# Tuning a nanobody against a BlaI/MecI/CopY family regulator

The target is a bacterial transcriptional regulator of the BlaI/MecI/CopY family, or possibly a single domain of one. The binding site spans a helical surface, neighbouring strands and their adjoining loops. All structures here are computed, and each outcome is a forecast of binding rather than a measurement.

Target sequence: MEQLTKREEEVMNKFWEKGEATVKEIIATYPEPRPSRTAISTFVKFLVDKGFLGHKPAGNNGFIYYPLIEREEYCGNNLKNVVQRYFNNSIRGVISTLVRDRKMSDDEVQELINQVIEGNHQE

Starting nanobody: QVQLVESGGGLVQAGGSLRLSCAASGSLEGITFYGWYRQAPGKQRELVAAISIYGNTRYADSVKGRFTISRDNAKNTVYLQMNSLKPGDTAVYYCNLNISEEDGFEDYWGQGTQVTVSS

Co-folded model of the target and the binder:
């Protein structure tokens, strides 16, 4: 799965939130000043070329775009890459780093672990 | 320049299965994704499933778990395996192919194949 630039992710997040949209509809989600149609259309083409978006006819002259990759799937792959490249697939290493960085107490760590275990058994 | 030939439609009882095929030919450089759409009488055409050339898939909620889209790159063919069919799946099914060009996209459509699910 290809990595997105920050600008591509920004646009892709709009599609994940809307489910499907035209370029015009995506532009309308931005606060003023809004990005140009050309700028958004360029990023949309990059997302289609990278396999993140498909499209269907919206009428005579435009397209409705829709995600081919769910946000959860994209985020999961990014996490896998970080764990592999920087932690040598050590989940303990990841957890230790986060616990240390966030200065989590033993009670907070235990509660998080309990929630994860419950989620895995119930979900 | 691009031709799409659909096959595999027909009449089937509820609970049955069909496999649709769509073979692409012609100038096929730049394919980004294939799609299957359907249109029932009096309804708008809706996306059923899509697959990118990288294997990423999307399904309509109404068909998740029952339909599977796949492709054979060597044959330039996309498939839709339809299991546990319901009368509500009755429609004309259209194959779609998108080709990316420098300044935009070209979409190609098949003629459609009828799928009828009897109760």
């Amino acid at each position: 799965m290809e990595q997105l630039t920050k600008r591509e992710e920004e646009v892709m997040n709009k599609f994940w939130e809307k489910g499907e949209a035209t370029v015009k509809e995506i532009i309308a989600t931005y606060p003023e000043p809004r990005p140009s149609r050309t700028a958004i259309s360029t990023f949309v083409k990059f997302l289609v070329d990278k396999g993140f978006l498909g499209h269907k006819p919206a009428g005579n002259n435009g397209f409705i775009y829709y995600p081919l990759i769910e946000r959860e799937e994209y985020c999961g792959n990014n996490l896998k890459n970080v764990v592999q490249r920087y932690f040598n697939n050590s989940i303990r290493g990841v957890i230790s780093t986060l616990v240390r960085d966030r200065k989590m107490s033993d009670d907070e760590v235990q509660e998080l672990i309990n929630q994860v275990i419950e989620g895995n058994h119930q979900e | 320049q691009v031709q799409l030939v659909e096959s595999g439609g027909g009449l089937v009882q509820a609970g049955g299965s069909l496999r649709l095929s769509c073979a692409a030919s012609g100038s096929l450089e730049g394919i980004t994704f294939y799609g299957w759409y359907r249109q029932a009488p009096g309804k708008q055409r809706e996306l059923v499933a899509a697959i990118s050339i990288y294997g990423n898939t999307r399904y309509a909620d109404s068909v998740k778990g029952r339909f599977t889209i796949s492709r054979d790159n060597a044959k330039n063919t996309v498939y839709l395996q339809m299991n546990s069919l319901k009368p509500g799946d009755t429609a004309v099914y259209y194959c779609n192919l998108n080709i990316s060009e420098e300044d935009g996209f070209e979409d190609y459509w098949g003629q459609g194949t009828q799928v009828t699910v009897s109760s």

Numbering is sequential along each chain, not by an antibody scheme. Mutations are always in the nanobody, and each trial is compared with the baseline, the best design so far.

## Trial 1: Y54V + N56E

In CDR2, Tyr54 lies against target Lys50 and Gly51, and Asn56 against target Leu68 and Ile69. Replacing both is expected to reduce affinity sharply. No reliable binding pose emerges. Valine may be too short to cover the surface, while glutamate brings negative charge near target Glu73.

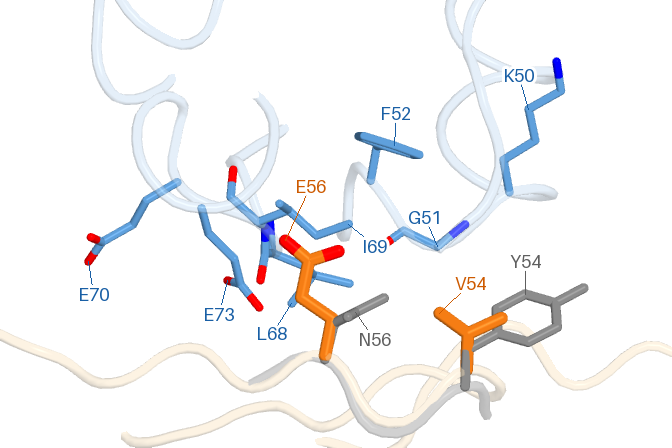
Y54V and N56E, overlaid on the earlier pose near target Lys50, Gly51, Leu68 and Ile69, with old side chains gray, new ones orange and target residues blue. These views use one predicted model apiece and draw its polar contacts as dashes; a bond that most other predictions lack is treated as absent in the text.

## Trial 2: T57P + E101M

Thr57 in CDR2 grazes target Leu68, and the backbone of Glu101 in CDR3 hydrogen-bonds to target Lys45. Affinity is expected to fall, and the pose becomes uncertain. Methionine could make the same backbone bond, so proline's constraint on the chain is a plausible cause, though the lost charge may also matter.

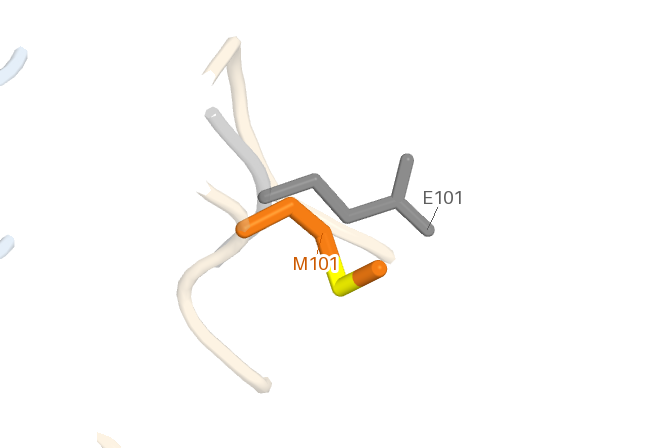
E101M, with no target residue close enough to draw.

## Trial 3: N56D + G104N

Asn56 contacts target Leu68 and Ile69, while Gly104 in CDR3 only brushes target Lys45. A large reduction in affinity is expected, with no dependable pose. Aspartate keeps asparagine's shape but adds charge beside hydrophobic residues. Losing glycine could also strain the loop.

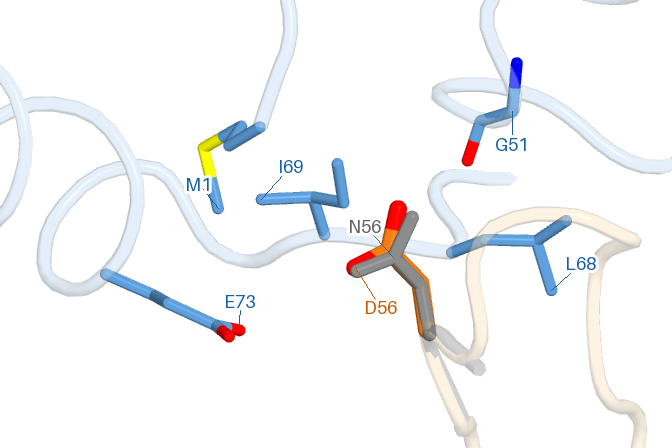
N56D, overlaid on the earlier pose near target Leu68, Ile69 and Glu73.

## Trial 4: S52A + R58K

Ser52 in CDR2 lightly touches target Gly51 and Leu68. Arg58 rests on target Tyr66 and Pro67 and hydrogen-bonds to the Pro67 backbone. These conservative mutations are expected to reduce affinity greatly. The complex cannot be placed with confidence, leaving the cause unclear.

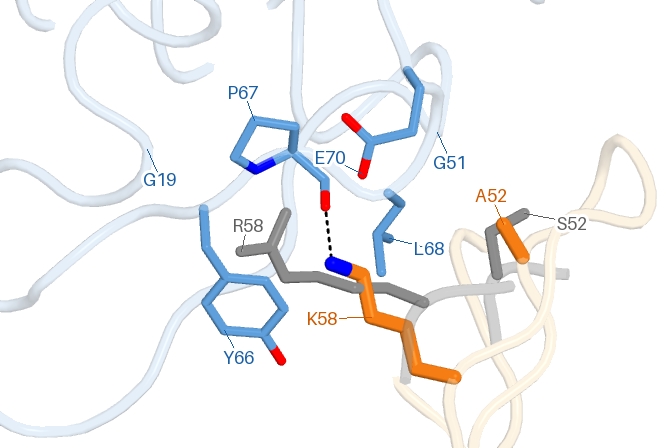
S52A and R58K near target Gly51, Tyr66, Pro67 and Leu68.

## Trial 5: F33G + F105G

Phe33 in CDR1 covers target Val48, Gly54 and His55, and Phe105 in CDR3 covers target Lys45, Val48 and His55. Expected affinity drops steeply, and no credible pose remains. Removing both rings probably strips away much of the nonpolar packing around Val48 and His55.

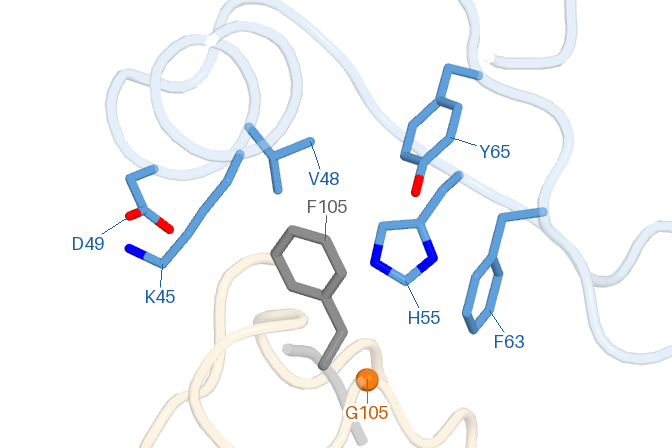
F105G near target Lys45, Val48 and His55.

## Trial 6: E29S + D107Q

Glu29 in CDR1 has no steady target contact, and Asp107 in CDR3 barely reaches target His55 and Phe63. The pair is expected to enhance affinity greatly and becomes the baseline.

Ser29 still makes no steady contact, but Gln107 packs against His55 and Phe63, and nanobody Phe105 gains target Phe63 and Tyr65. A longer, neutral side chain probably suits this aromatic patch, though Ser29 may contribute indirectly. The gain comes despite Phe33 leaving target Val48, and nanobody Tyr37 and Asn98 losing their hydrogen bonds to His55.

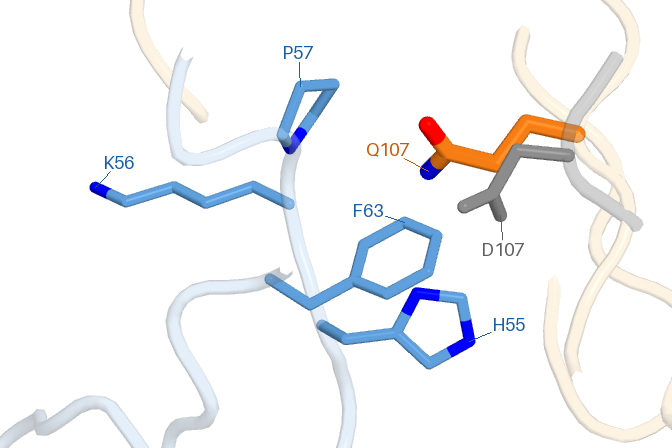
D107Q near target His55, Pro57 and Phe63.

## Trial 7: S29F + R58G

Ser29 has no lasting contact, while Arg58 lies on target Tyr66 and bonds to the backbone of target Pro67. Here affinity is expected to be far lower, and the pose is unresolved. Glycine leaves nothing to cover Tyr66, although the bulky Phe29 could also disturb CDR1.

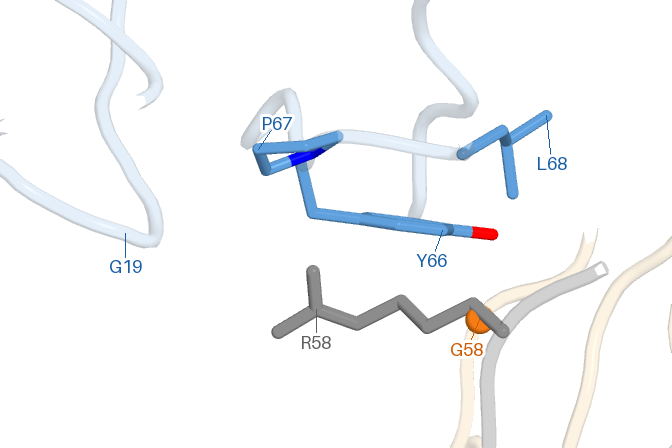
R58G near target Tyr66 and Pro67.

## Trial 8: T32I + R58Y

Thr32 in CDR1 touches target Val48, and Arg58 engages target Tyr66 and Pro67. The mutations are expected to reduce affinity substantially. Larger or more hydrophobic residues need not fit better, but without a trustworthy pose neither can be singled out.

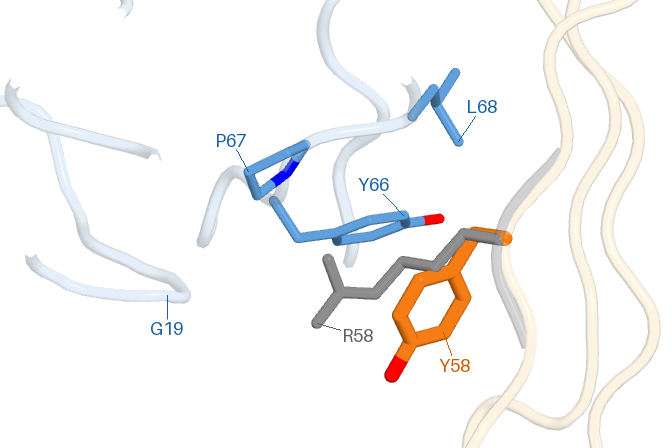
R58Y, overlaid on the earlier pose near target Tyr66 and Pro67.

## Trial 9: T57A + R58K

Thr57 skims target Leu68, and Arg58 holds its contacts with target Tyr66 and Pro67. This combination is expected to enhance affinity, and it is carried forward as the baseline.

Ala57 still skims Leu68. Lys58 keeps Tyr66 but loses the bond to Pro67, and nanobody Asn56 loses one to the backbone of target Gly51. These contacts do not explain the gain. R58K also appeared in trial 4, so its partner mutation or the changed baseline evidently matters.

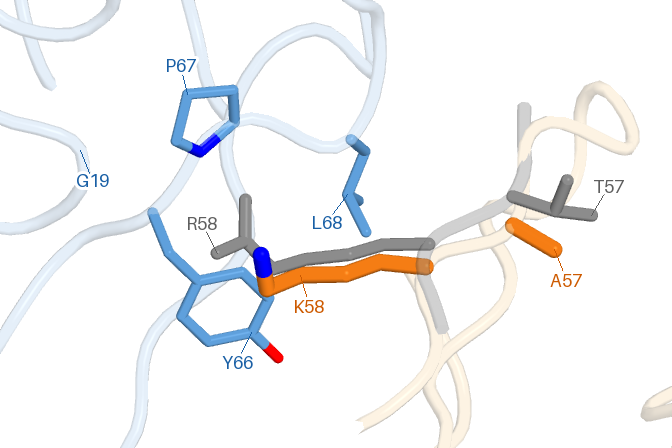
T57A and R58K near target Tyr66, Pro67 and Leu68.

## Trial 10: N56D + A57M

Asn56 now hydrogen-bonds to target Glu73 while touching target Leu68 and Ile69, and Ala57 lies just within reach of Leu68. The expected loss of affinity is large, and no convincing pose is found. Aspartate cannot donate that bond and may repel Glu73. This fits trials 1 and 3, although methionine may add crowding.

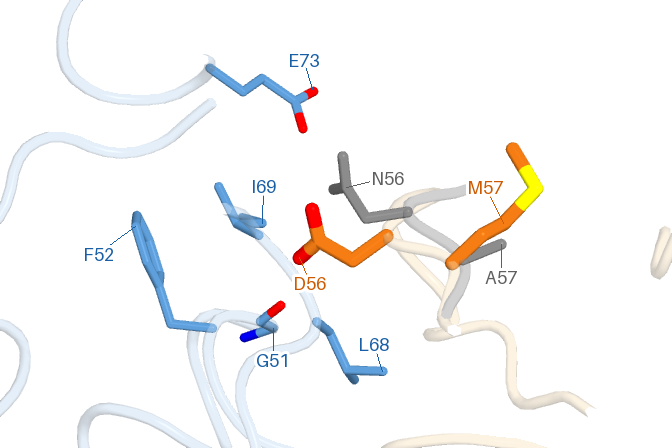
N56D and A57M, overlaid on the earlier pose near target Leu68, Ile69 and Glu73.

## Trial 11: A50E + Y54L

Ala50 in CDR2 sits against target Tyr66, and Tyr54 against target Lys50 and Gly51. Changing both is expected to reduce affinity severely. The pose is again uncertain, perhaps because a charged side chain is forced into the space that alanine fills.

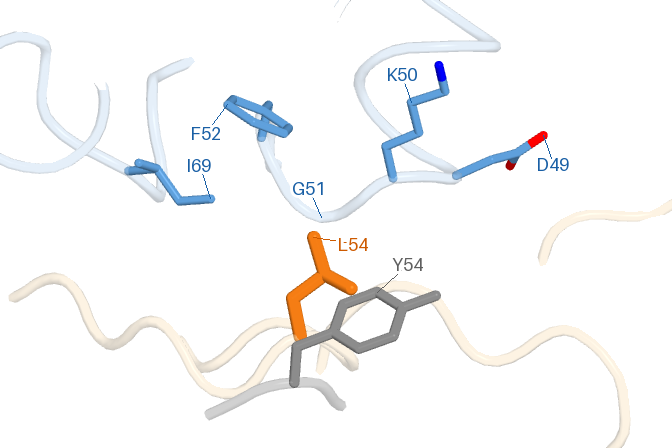
Y54L, overlaid on the earlier pose near target Lys50 and Gly51.

## Trial 12: Y54Q + N56R

Tyr54 covers target Lys50 and Gly51, while Asn56 meets target Leu68, Ile69 and Glu73. Lower affinity is expected.

Gln54 hydrogen-bonds to the backbone of target Asp49, and Arg56 to those of Lys50 and Gly51 while retaining Leu68 and Ile69. The new bonds apparently fail to repay the loss of the ring's packing, the Glu73 bond and nanobody Phe33's contact with Leu68.

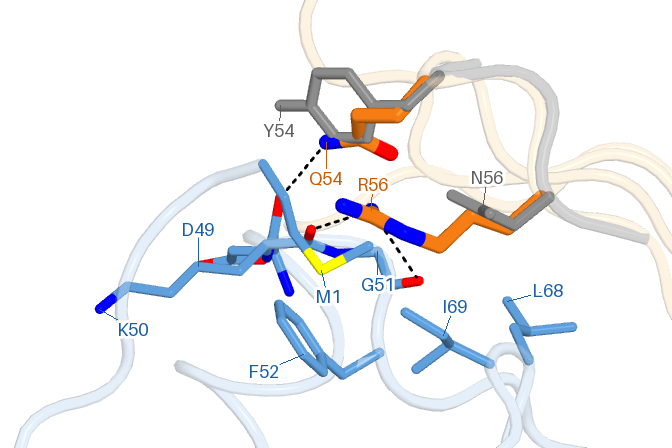
Y54Q and N56R near target Asp49, Lys50, Gly51, Leu68 and Ile69.

## Trial 13: Y54L + K58Y

Tyr54 rests on target Lys50 and Gly51, and Lys58 on target Tyr66. The pair is expected to reduce affinity.

Tyr58 keeps Tyr66, but Leu54 scarcely reaches Lys50. Despite gains elsewhere, nanobody Phe33 loses target Leu68, and Phe105 loses target Phe63 and Tyr65, suggesting a less favorable seating. A pose survives, so Y54L alone probably does not account for trial 11.

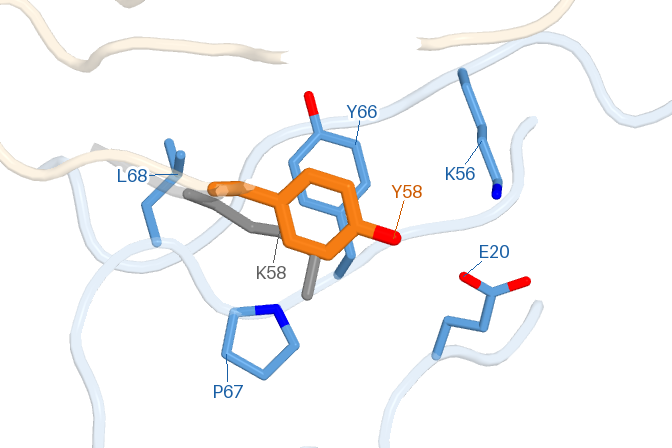
K58Y near target Tyr66, Pro67 and Leu68.

## Trial 14: F33M + S100T

Phe33 spans target Gly54, His55 and Leu68, and Ser100 in CDR3 hydrogen-bonds to target Lys45 and Asp49. Affinity is expected to decline markedly.

Thr100 preserves both bonds, whereas Met33 retains only Gly54. The nanobody's framework gains contacts, but Thr32, Ala50 and Phe105 lose target Val48, Tyr66 and Phe63, respectively. The missing ring is the likelier cause, since flexible methionine lacks its broad, flat face.

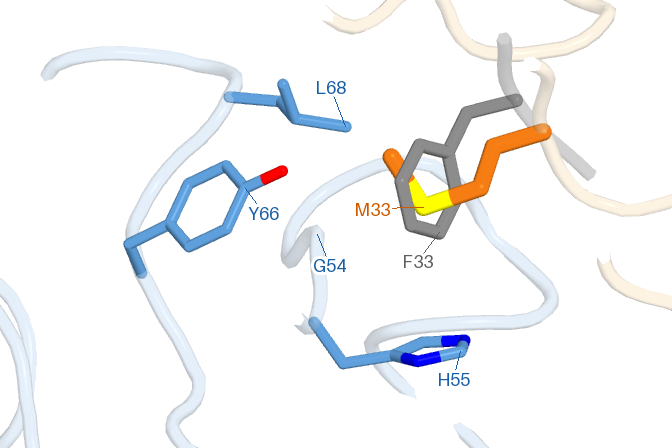
F33M near target Gly54, His55 and Leu68.

## Trial 15: F105L + Q107N

Phe105 touches target Lys45, Val48, His55, Phe63 and Tyr65, and Gln107 touches target His55, Pro57 and Phe63. Shortening both is expected to reduce affinity considerably.

Leu105 loses the helix residues Lys45 and Val48, and Asn107 only grazes its neighbours. Nanobody Trp109 also leaves Pro57. New hydrogen bonds to target Tyr66 and Pro67 seem unable to compensate for the lost reach.

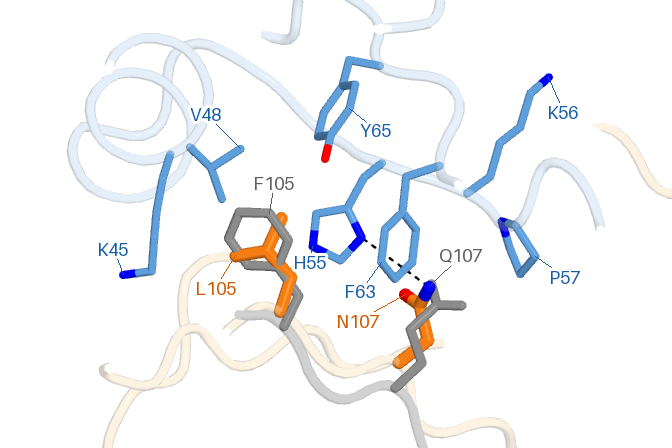
F105L and Q107N near target Lys45, Val48, His55, Pro57, Phe63 and Tyr65.

## Trial 16: Y54F + Q107A

Tyr54 contacts target Lys50 and Gly51, and Gln107 contacts target His55, Pro57 and Phe63. The expected result is reduced affinity.

Phe54 keeps tyrosine's packing, while Ala107 has no steady contact. This points toward the lost glutamine, although a role for the tyrosine hydroxyl is not excluded.

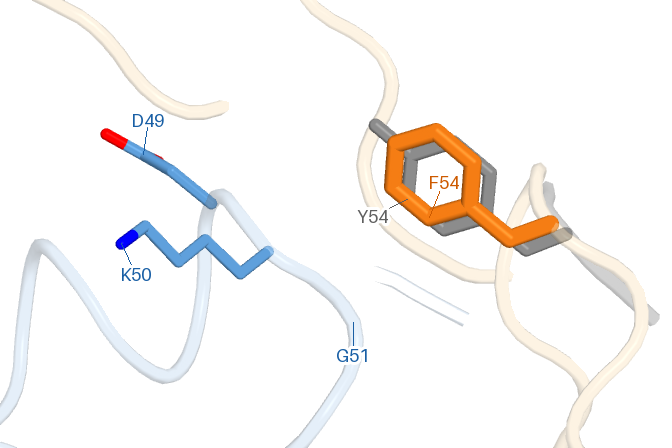
Y54F near target Asp49, Lys50 and Gly51.

## The final design

The best design comes from trial 9 and carries E29S + T57A + R58K + D107Q. Its interface is modelled with confidence, and it is expected to bind far more strongly than the starting nanobody.

Final sequence: QVQLVESGGGLVQAGGSLRLSCAASGSLSGITFYGWYRQAPGKQRELVAAISIYGNAKYADSVKGRFTISRDNAKNTVYLQMNSLKPGDTAVYYCNLNISEEDGFEQYWGQGTQVTVSS

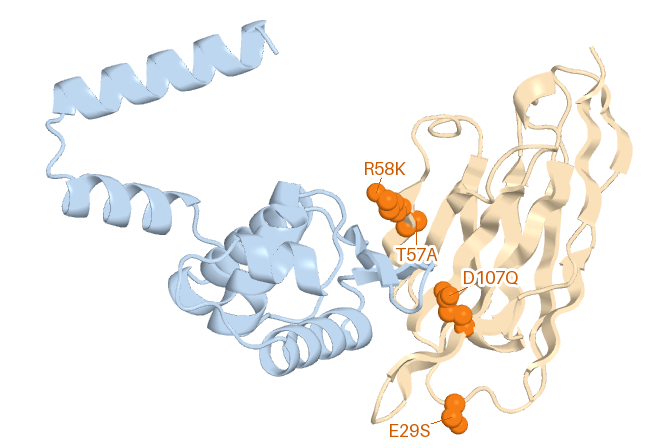
The final complex, with the target pale blue, the nanobody pale orange and the changed side chains as orange spheres.

## What this target wants from a binder

Because mutations always come in pairs, these preferences are inferences. The predictions favor aromatic rings at nanobody positions 33 and 105, flanking target His55, with Phe105 bridging helix and strands. They also favor a ring at 54, over target Lys50 and Gly51. At 107, neutral glutamine has the reach for target His55, Pro57 and Phe63.

In CDR2, the favored arrangement is a small Ala50 and a long Lys58 against target Tyr66, with Ala57 alongside and Asn56 donating a hydrogen bond to target Glu73. A hydroxyl at nanobody position 100 maintains the bonds to target Lys45 and Asp49.

The predictions argue against acidic residues at 50 or 56, proline or methionine at 57, shorter side chains at 105 or 107, and trading aromatic packing for extra hydrogen bonds.